Scientist: A phenylalanine sits beside a pair of lysines on a loop of our target, oligoribonuclease from Buchnera aphidicola subsp. Schizaphis graminum. The mutations all belong to an 87-residue minibinder.

The target sequence is MTINNENLIWIDLEMTGLNSEIHRIIEIATVITDTKLNIISEGPVIAIHQKEEHIVIMDEWNTKIHKKNGLIKRVQKSIYNESKAESKTIFFLKKWVPIQSSPICGNSVYQDRKFLARYMPNLENYFHYRCIDVSTIKELVNRWCPSFKKIKKQNHTALEDIHESIIELNFYKKIFFDTIKYSK

The starting binder is GFPRGFARNMYELAQRKAKNPRFLRRVREAYERFLADPDSDSDDALNEFIFSVGLAGLRNGENQVFDSDELRAIFDLARADAEAERR

How are the variants compared?

Colleague: Each is set against the baseline, the best design up to that point. Structures and binding effects alike come from computation, with nothing measured.

Scientist: Could alanine in place of Ser68, in helix 4, boost binding?

Colleague: No, predicted binding stays about level. Neither version settles into a reliable position on the target, so there are no contacts to interpret.

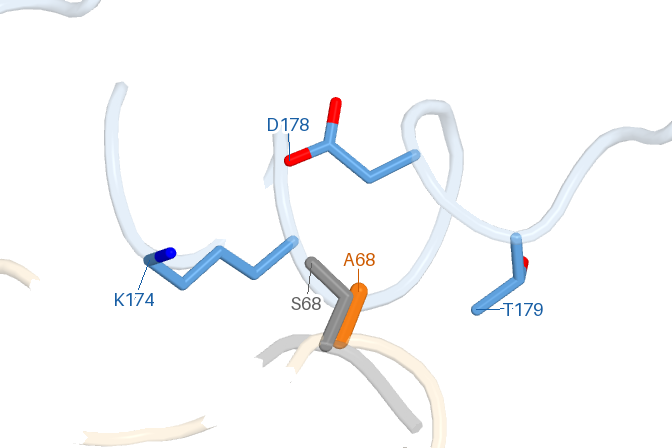
Alanine in place of Ser68, with the old side chain gray, the new one orange, and target Lys174, Asp178 and Thr179 blue. Dashes in these pictures mark polar contacts in a single prediction; the text follows the consensus of the predictions, so the two can differ.

Scientist: Would phenylalanine in place of Gly54, in helix 3, tighten or loosen the grip?

Colleague: Neither, the prediction suggests. Even with a large ring where there was no side chain, the binder's placement remains uncertain.

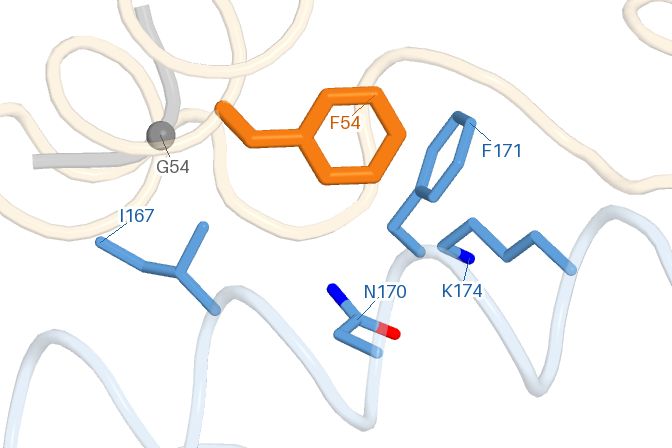
Phenylalanine in place of Gly54, with target Ile167, Asn170, Phe171 and Lys174.

Scientist: Is aspartate in place of Gln64, in a loop, an upgrade?

Colleague: More of a sidegrade, as modelled. The shorter, negatively charged side chain leaves the docking unresolved.

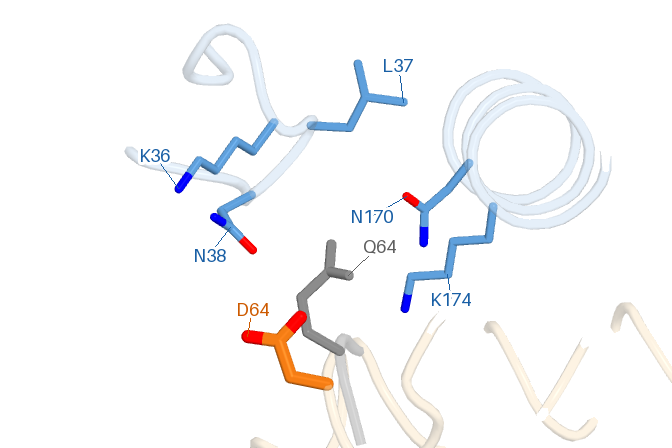
Aspartate in place of Gln64, with target Lys36, Asn38 and Lys174.

Scientist: How does methionine in place of Gly54 rate: better, worse or equivalent?

Colleague: It is predicted to bind worse. Without a trustworthy complex on either side, I can't say why. The starting design remains the baseline.

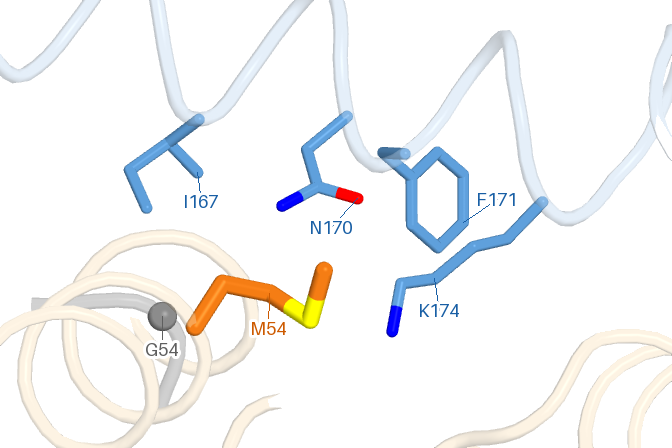
Methionine in place of Gly54, with target Ile167, Asn170, Phe171 and Lys174.

Scientist: Suppose I order lysine in place of Arg59 with leucine in place of Glu62. Should I expect better or worse binding?

Colleague: Slightly better, by prediction, and this becomes the baseline. The binder now has a defined placement, but neither loop residue touches the target consistently, so their contacts don't explain the gain.

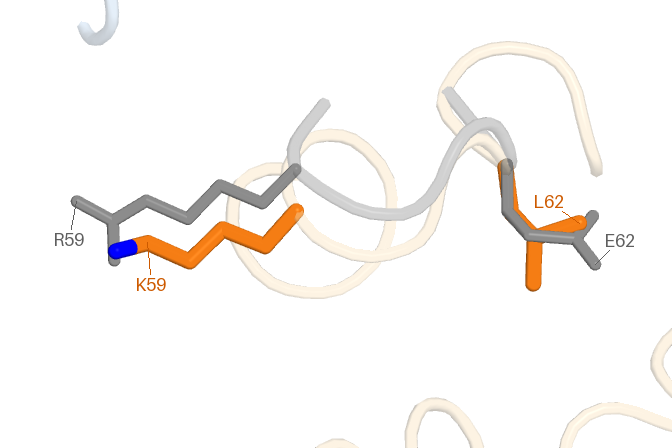
Lysine in place of Arg59 and leucine in place of Glu62, with no target residue close enough to draw.

Scientist: Does lysine in place of Phe51, with methionine in place of Leu58, improve binding?

Colleague: No, this helix 3 pair is computed to be roughly neutral and isn't kept. Phe51 rests against target Glu164 and Ile167. Lysine gives up Ile167, but forms a salt bridge with Glu164 and a hydrogen bond to the target's Lys152 backbone. Methionine adds target Ile166 to leucine's contacts. Meanwhile binder Gln64 loses its hydrogen bonds, so gains and losses may cancel.

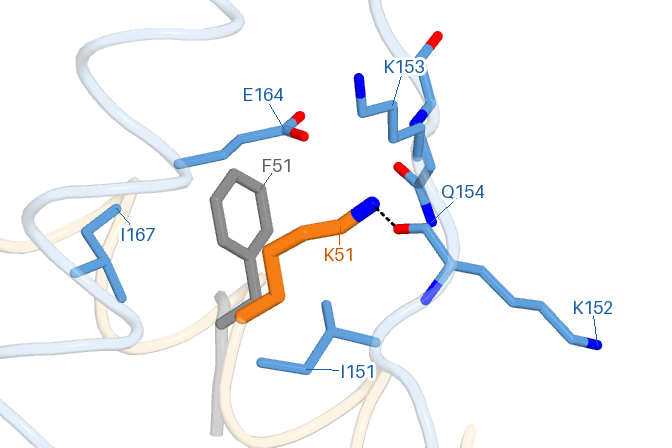
Lysine in place of Phe51, with target Ile151, Lys152, Gln154, Glu164 and Ile167.

Scientist: Could glutamine in place of Asn47, with methionine in place of Leu58, raise affinity?

Colleague: Yes, predicted affinity rises, and both carry forward. In helix 3, Asn47 only grazes the target loop from Ser147 to Ile151, whereas glutamine lies against Lys150. Met58 keeps target Ile39, His163 and Ile167 and reaches Ile166, plausibly because a long, flexible side chain suits that largely nonpolar patch. Binder Asp43 and Leu46 also gain contacts with the loop. Neither mutation can take sole credit.

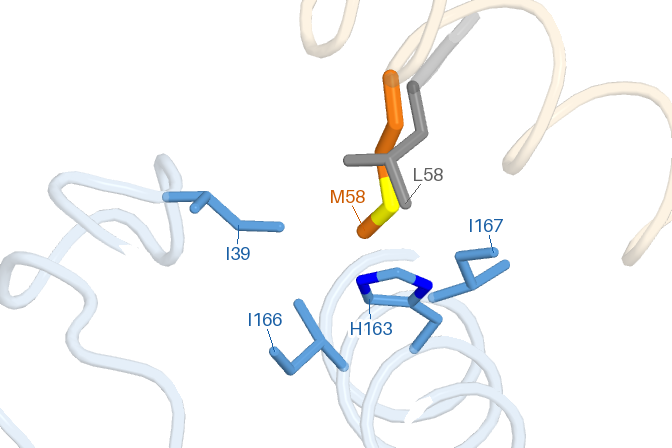
Methionine in place of Leu58, with target Ile39, His163, Ile166 and Ile167.

Scientist: Would valine in place of Phe75, in helix 4, strengthen or weaken the hold?

Colleague: Weaken it greatly, in the prediction. Phe75 nestles among target Cys145, Phe148, Ile175 and Phe176. Valine is hydrophobic too, but probably too short to span that cluster, and the binder no longer docks convincingly.

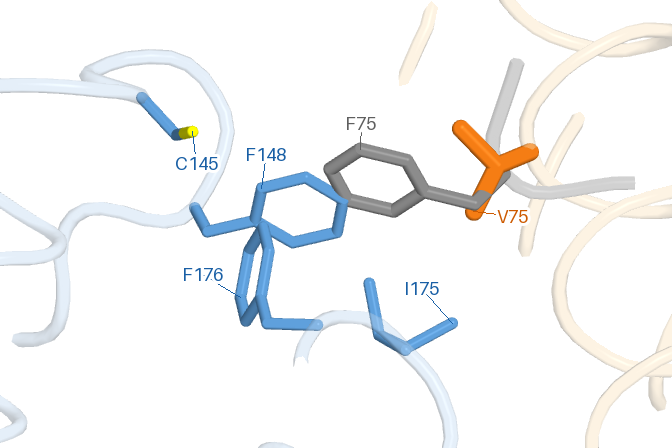
Valine in place of Phe75, with target Cys145, Phe148, Ile175 and Phe176.

Scientist: Is histidine in place of Phe51 an upgrade?

Colleague: No, a large predicted downgrade, with no dependable placement left. The smaller, more polar ring may be a poor substitute against target Ile167 and Glu164, without the reach and charge that let lysine find other partners.

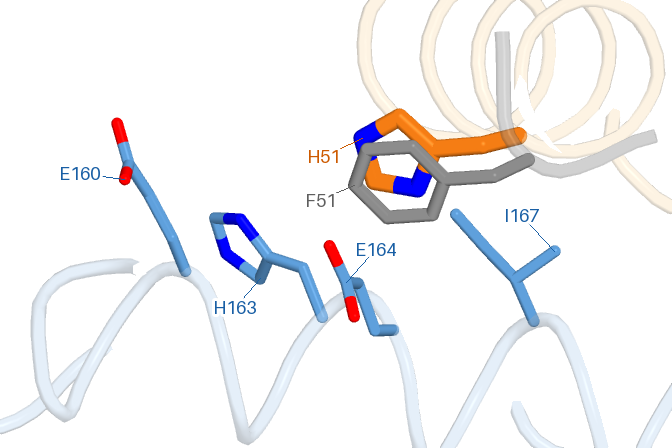
Histidine in place of Phe51, with target Glu160, His163, Glu164 and Ile167.

Scientist: Take isoleucine in place of Phe2 with tyrosine in place of Phe75: better, worse or equivalent?

Colleague: Far worse, as computed. Phe2, in helix 1, and Phe75 both touch target Phe148, and after the changes the complex is uncertain. Burying tyrosine's hydroxyl among nonpolar residues could be costly, but so could losing the Phe2 ring.

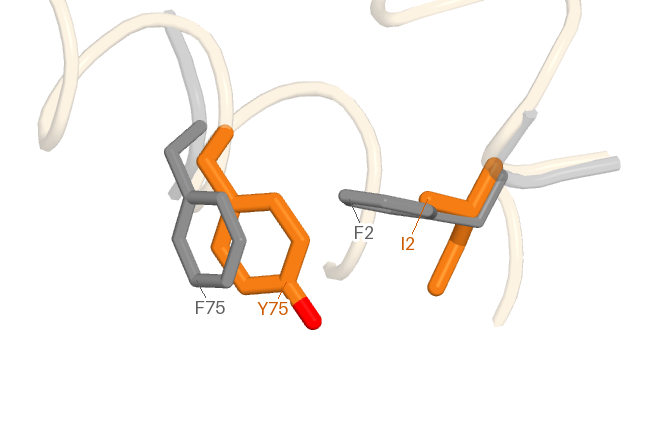
Tyrosine in place of Phe75 and isoleucine in place of Phe2, with the old binder overlaid on the new pose and no target residue close enough to draw.

Scientist: If I order methionine in place of Gln15, in helix 1, is binding better or worse?

Colleague: Predicted binding improves, and the mutation stays. Neither side chain makes lasting contact with the target, so the effect is presumably indirect. In the same helix, Phe6 switches from target Phe171 to Phe148 and Met10 takes up Phe171, though binder Leu46 loses its contact.

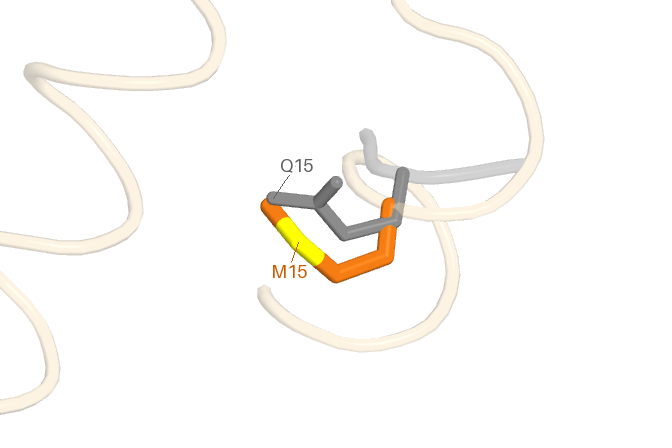
Methionine in place of Gln15, with no target residue near enough to show.

Scientist: Does leucine in place of Asn63, in a loop, improve binding?

Colleague: No, it's modelled as roughly neutral, so asparagine stays. Its hydrogen bond to target Lys174 goes, while leucine merely brushes target Leu37, Ile166, Ile167 and Asn170. That bond seems dispensable here.

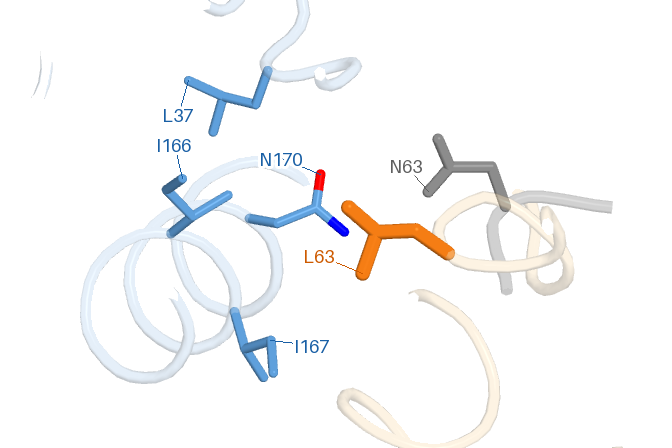
Leucine in place of Asn63, with the old binder overlaid on the new pose, and target Leu37, Ile166, Ile167 and Asn170.

Scientist: Could threonine in place of Phe2, with asparagine in place of Phe75, boost binding?

Colleague: No, expected binding falls sharply and the docking becomes unreliable. Small polar groups replace both rings, probably stripping hydrophobic cover from target Phe148 and its neighbours. Their separate effects are unknown.

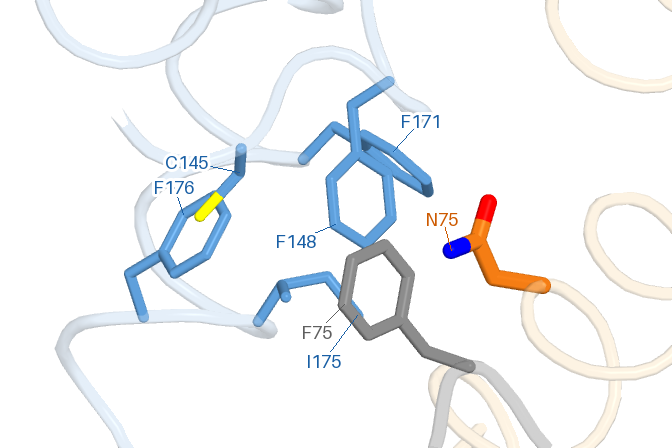
Asparagine in place of Phe75, with target Cys145, Phe148, Phe171, Ile175 and Phe176.

Scientist: Would tryptophan in place of Gln47 tighten or loosen the grip?

Colleague: Tighten it, the prediction says, giving a new baseline. Just before this change, glutamine leans only on target Ile151. Tryptophan instead spreads across target Phe148, Lys150, Glu168 and Tyr172, and hydrogen bonds to the Lys149 backbone. Its broad ring and NH donor seem well suited to bridging the target's loop and helix. That apparently outweighs losses elsewhere, including binder Lys59's salt bridge to target Glu42.

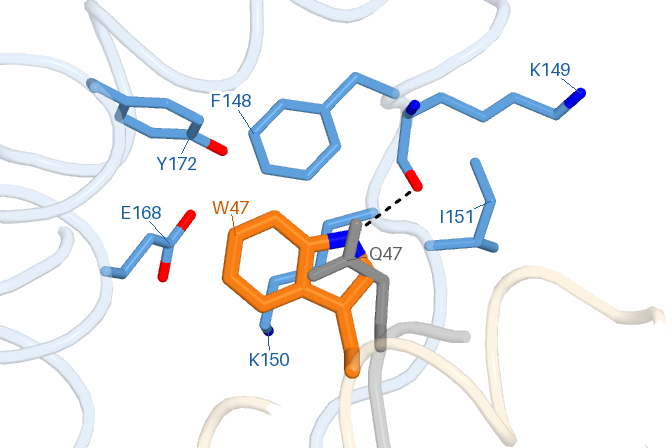
Tryptophan in place of Gln47, with target Phe148, Lys149, Lys150, Glu168 and Tyr172.

Scientist: Is glutamate in place of Asp44, in helix 3, a step up?

Colleague: A step sideways in predicted binding, and it isn't retained. Aspartate sits against target Lys152, while the longer glutamate just skims Ile151. A new salt bridge from binder Glu48 to target Lys153 may compensate.

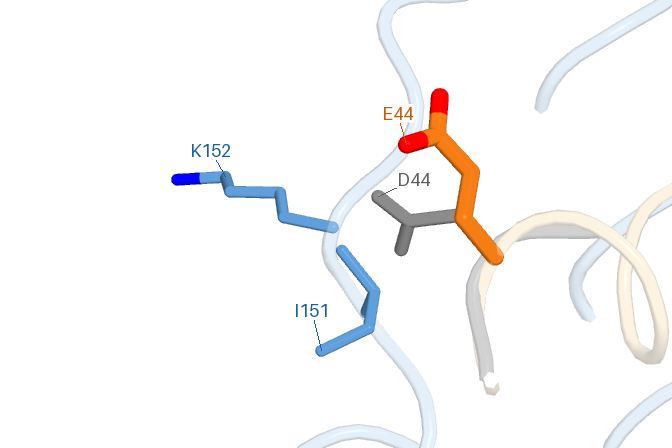
Glutamate in place of Asp44, with target Ile151 and Lys152.

Scientist: What about lysine in place of Leu46 with glutamine in place of Arg72: better, worse or equivalent?

Colleague: A far worse binder, by prediction. In helix 3, Lys46 keeps leucine's contact with target Phe148 and bonds to the Ser147 backbone. In helix 4, Gln72 still touches target Thr179, bonds to the Lys174 backbone and removes a positive charge near Lys181. Those changes sound helpful, but binder Met10 loses target Phe171, and binder Trp47 stops packing against Phe148. Charge beside that ring may be costly, though neither mutation is isolated.

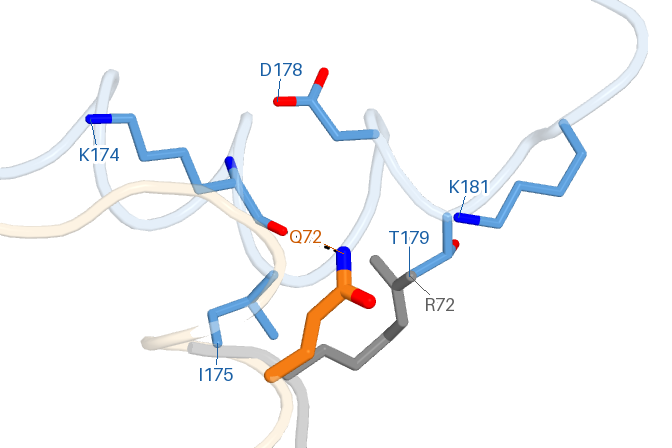
Glutamine in place of Arg72, with target Lys174, Asp178, Thr179 and Lys181.

Scientist: I'm considering ordering aspartate in place of Gln64 on this baseline. Better or worse?

Colleague: Slightly better, as modelled, and it is kept. Glutamine's hydrogen bonds to target Lys36, Asn38 and Lys174 vanish, and aspartate finds no stable partner. Binder Asn63 picks up Asn38, and the negative charge might suit the nearby lysines, but the contacts don't clearly explain the gain. The same mutation is neutral in the starting design, so context seems to matter.

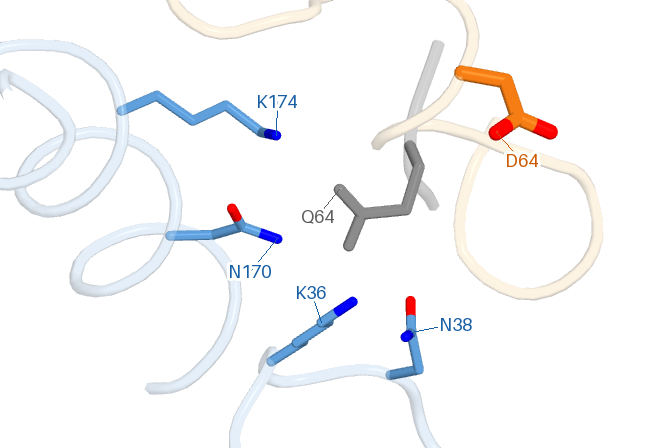
Aspartate in place of Gln64, with target Lys36, Asn38, Asn170 and Lys174.

Scientist: Does asparagine in place of Trp47, with tyrosine in place of Phe51, improve binding?

Colleague: No, computed binding is far worse. Asparagine touches target Ile151 and bonds to the Lys150 backbone, but lacks tryptophan's reach to Phe148, Glu168 and Tyr172. Tyrosine keeps target Glu164 and Ile167 while losing Lys150 and Glu168. The binder shifts, and its Phe2 and Phe6 leave target Phe148. Either mutation could contribute.

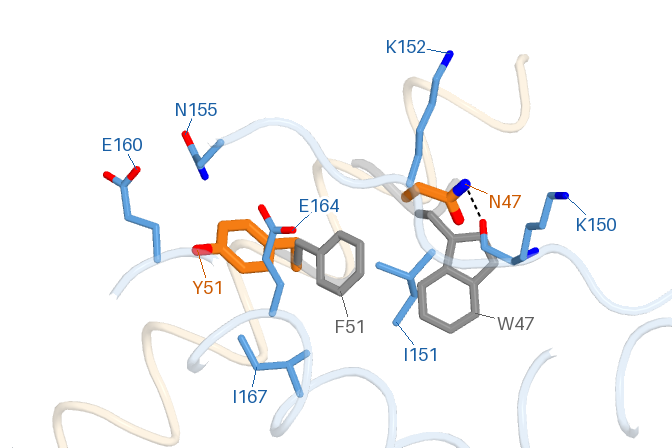
Tyrosine in place of Phe51 and asparagine in place of Trp47, with target Lys150, Ile151, Glu164 and Ile167.

Scientist: Could tryptophan in place of Phe75 increase affinity?

Colleague: No, predicted affinity drops steeply. Tryptophan keeps phenylalanine's partners and adds target Phe171, yet helix 1 is disturbed: binder Phe2, Phe6 and Met10 lose target Ser147, Phe148 and Phe171, respectively. Despite new contacts elsewhere, the larger ring probably crowds the cluster.

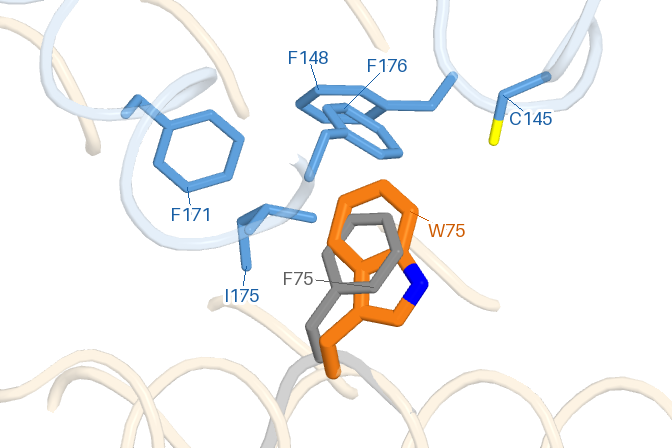
Tryptophan in place of Phe75, with target Cys145, Phe148, Phe171, Ile175 and Phe176.

Scientist: Which design comes out best overall?

Colleague: The one carrying Met15, Trp47, Met58, Lys59, Leu62 and Asp64. It is predicted to bind far better than the start, with a confidently modelled interface.

Its sequence is GFPRGFARNMYELAMRKAKNPRFLRRVREAYERFLADPDSDSDDALWEFIFSVGLAGMKNGLNDVFDSDELRAIFDLARADAEAERR

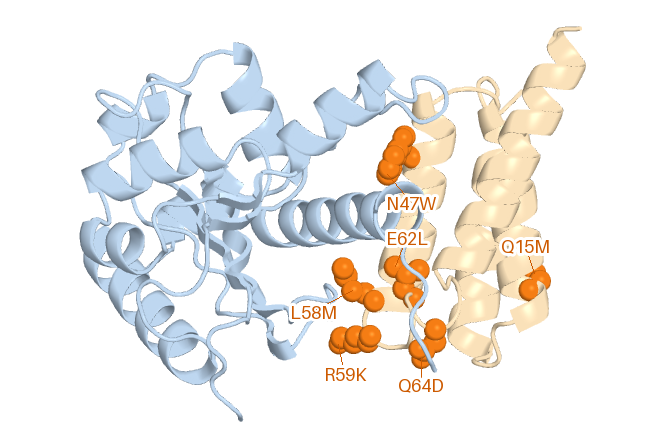
The final complex, with the target pale blue, the binder pale orange, and side chains that differ from the start as orange spheres.

Scientist: So what does this target want from a binder?

Colleague: The predictions favor closely fitted hydrophobic cover around target Phe148, Phe171 and Ile175. That means phenylalanine at binder position 75, supported by Phe2, Phe6, Met10, Leu46, Ile50 and Leu71. They favor tryptophan at 47 to span the target's loop and helix, and methionine at 15, apparently acting indirectly. Binder Phe51, Leu55 and Met58 cover the patch around target Ile167, although Met58's benefit is never isolated. Polar contacts complete the interface, with binder Asp43 pairing with target Lys149, and binder Asn63, Ser68 and Arg72 supplying hydrogen bonds.

They argue against shrinking or enlarging Phe75, against histidine at 51, and against most combinations that put polar groups into the hydrophobic face. Extra hydrogen bonds are no assurance of better predicted binding, especially when packing around target Phe148 is lost.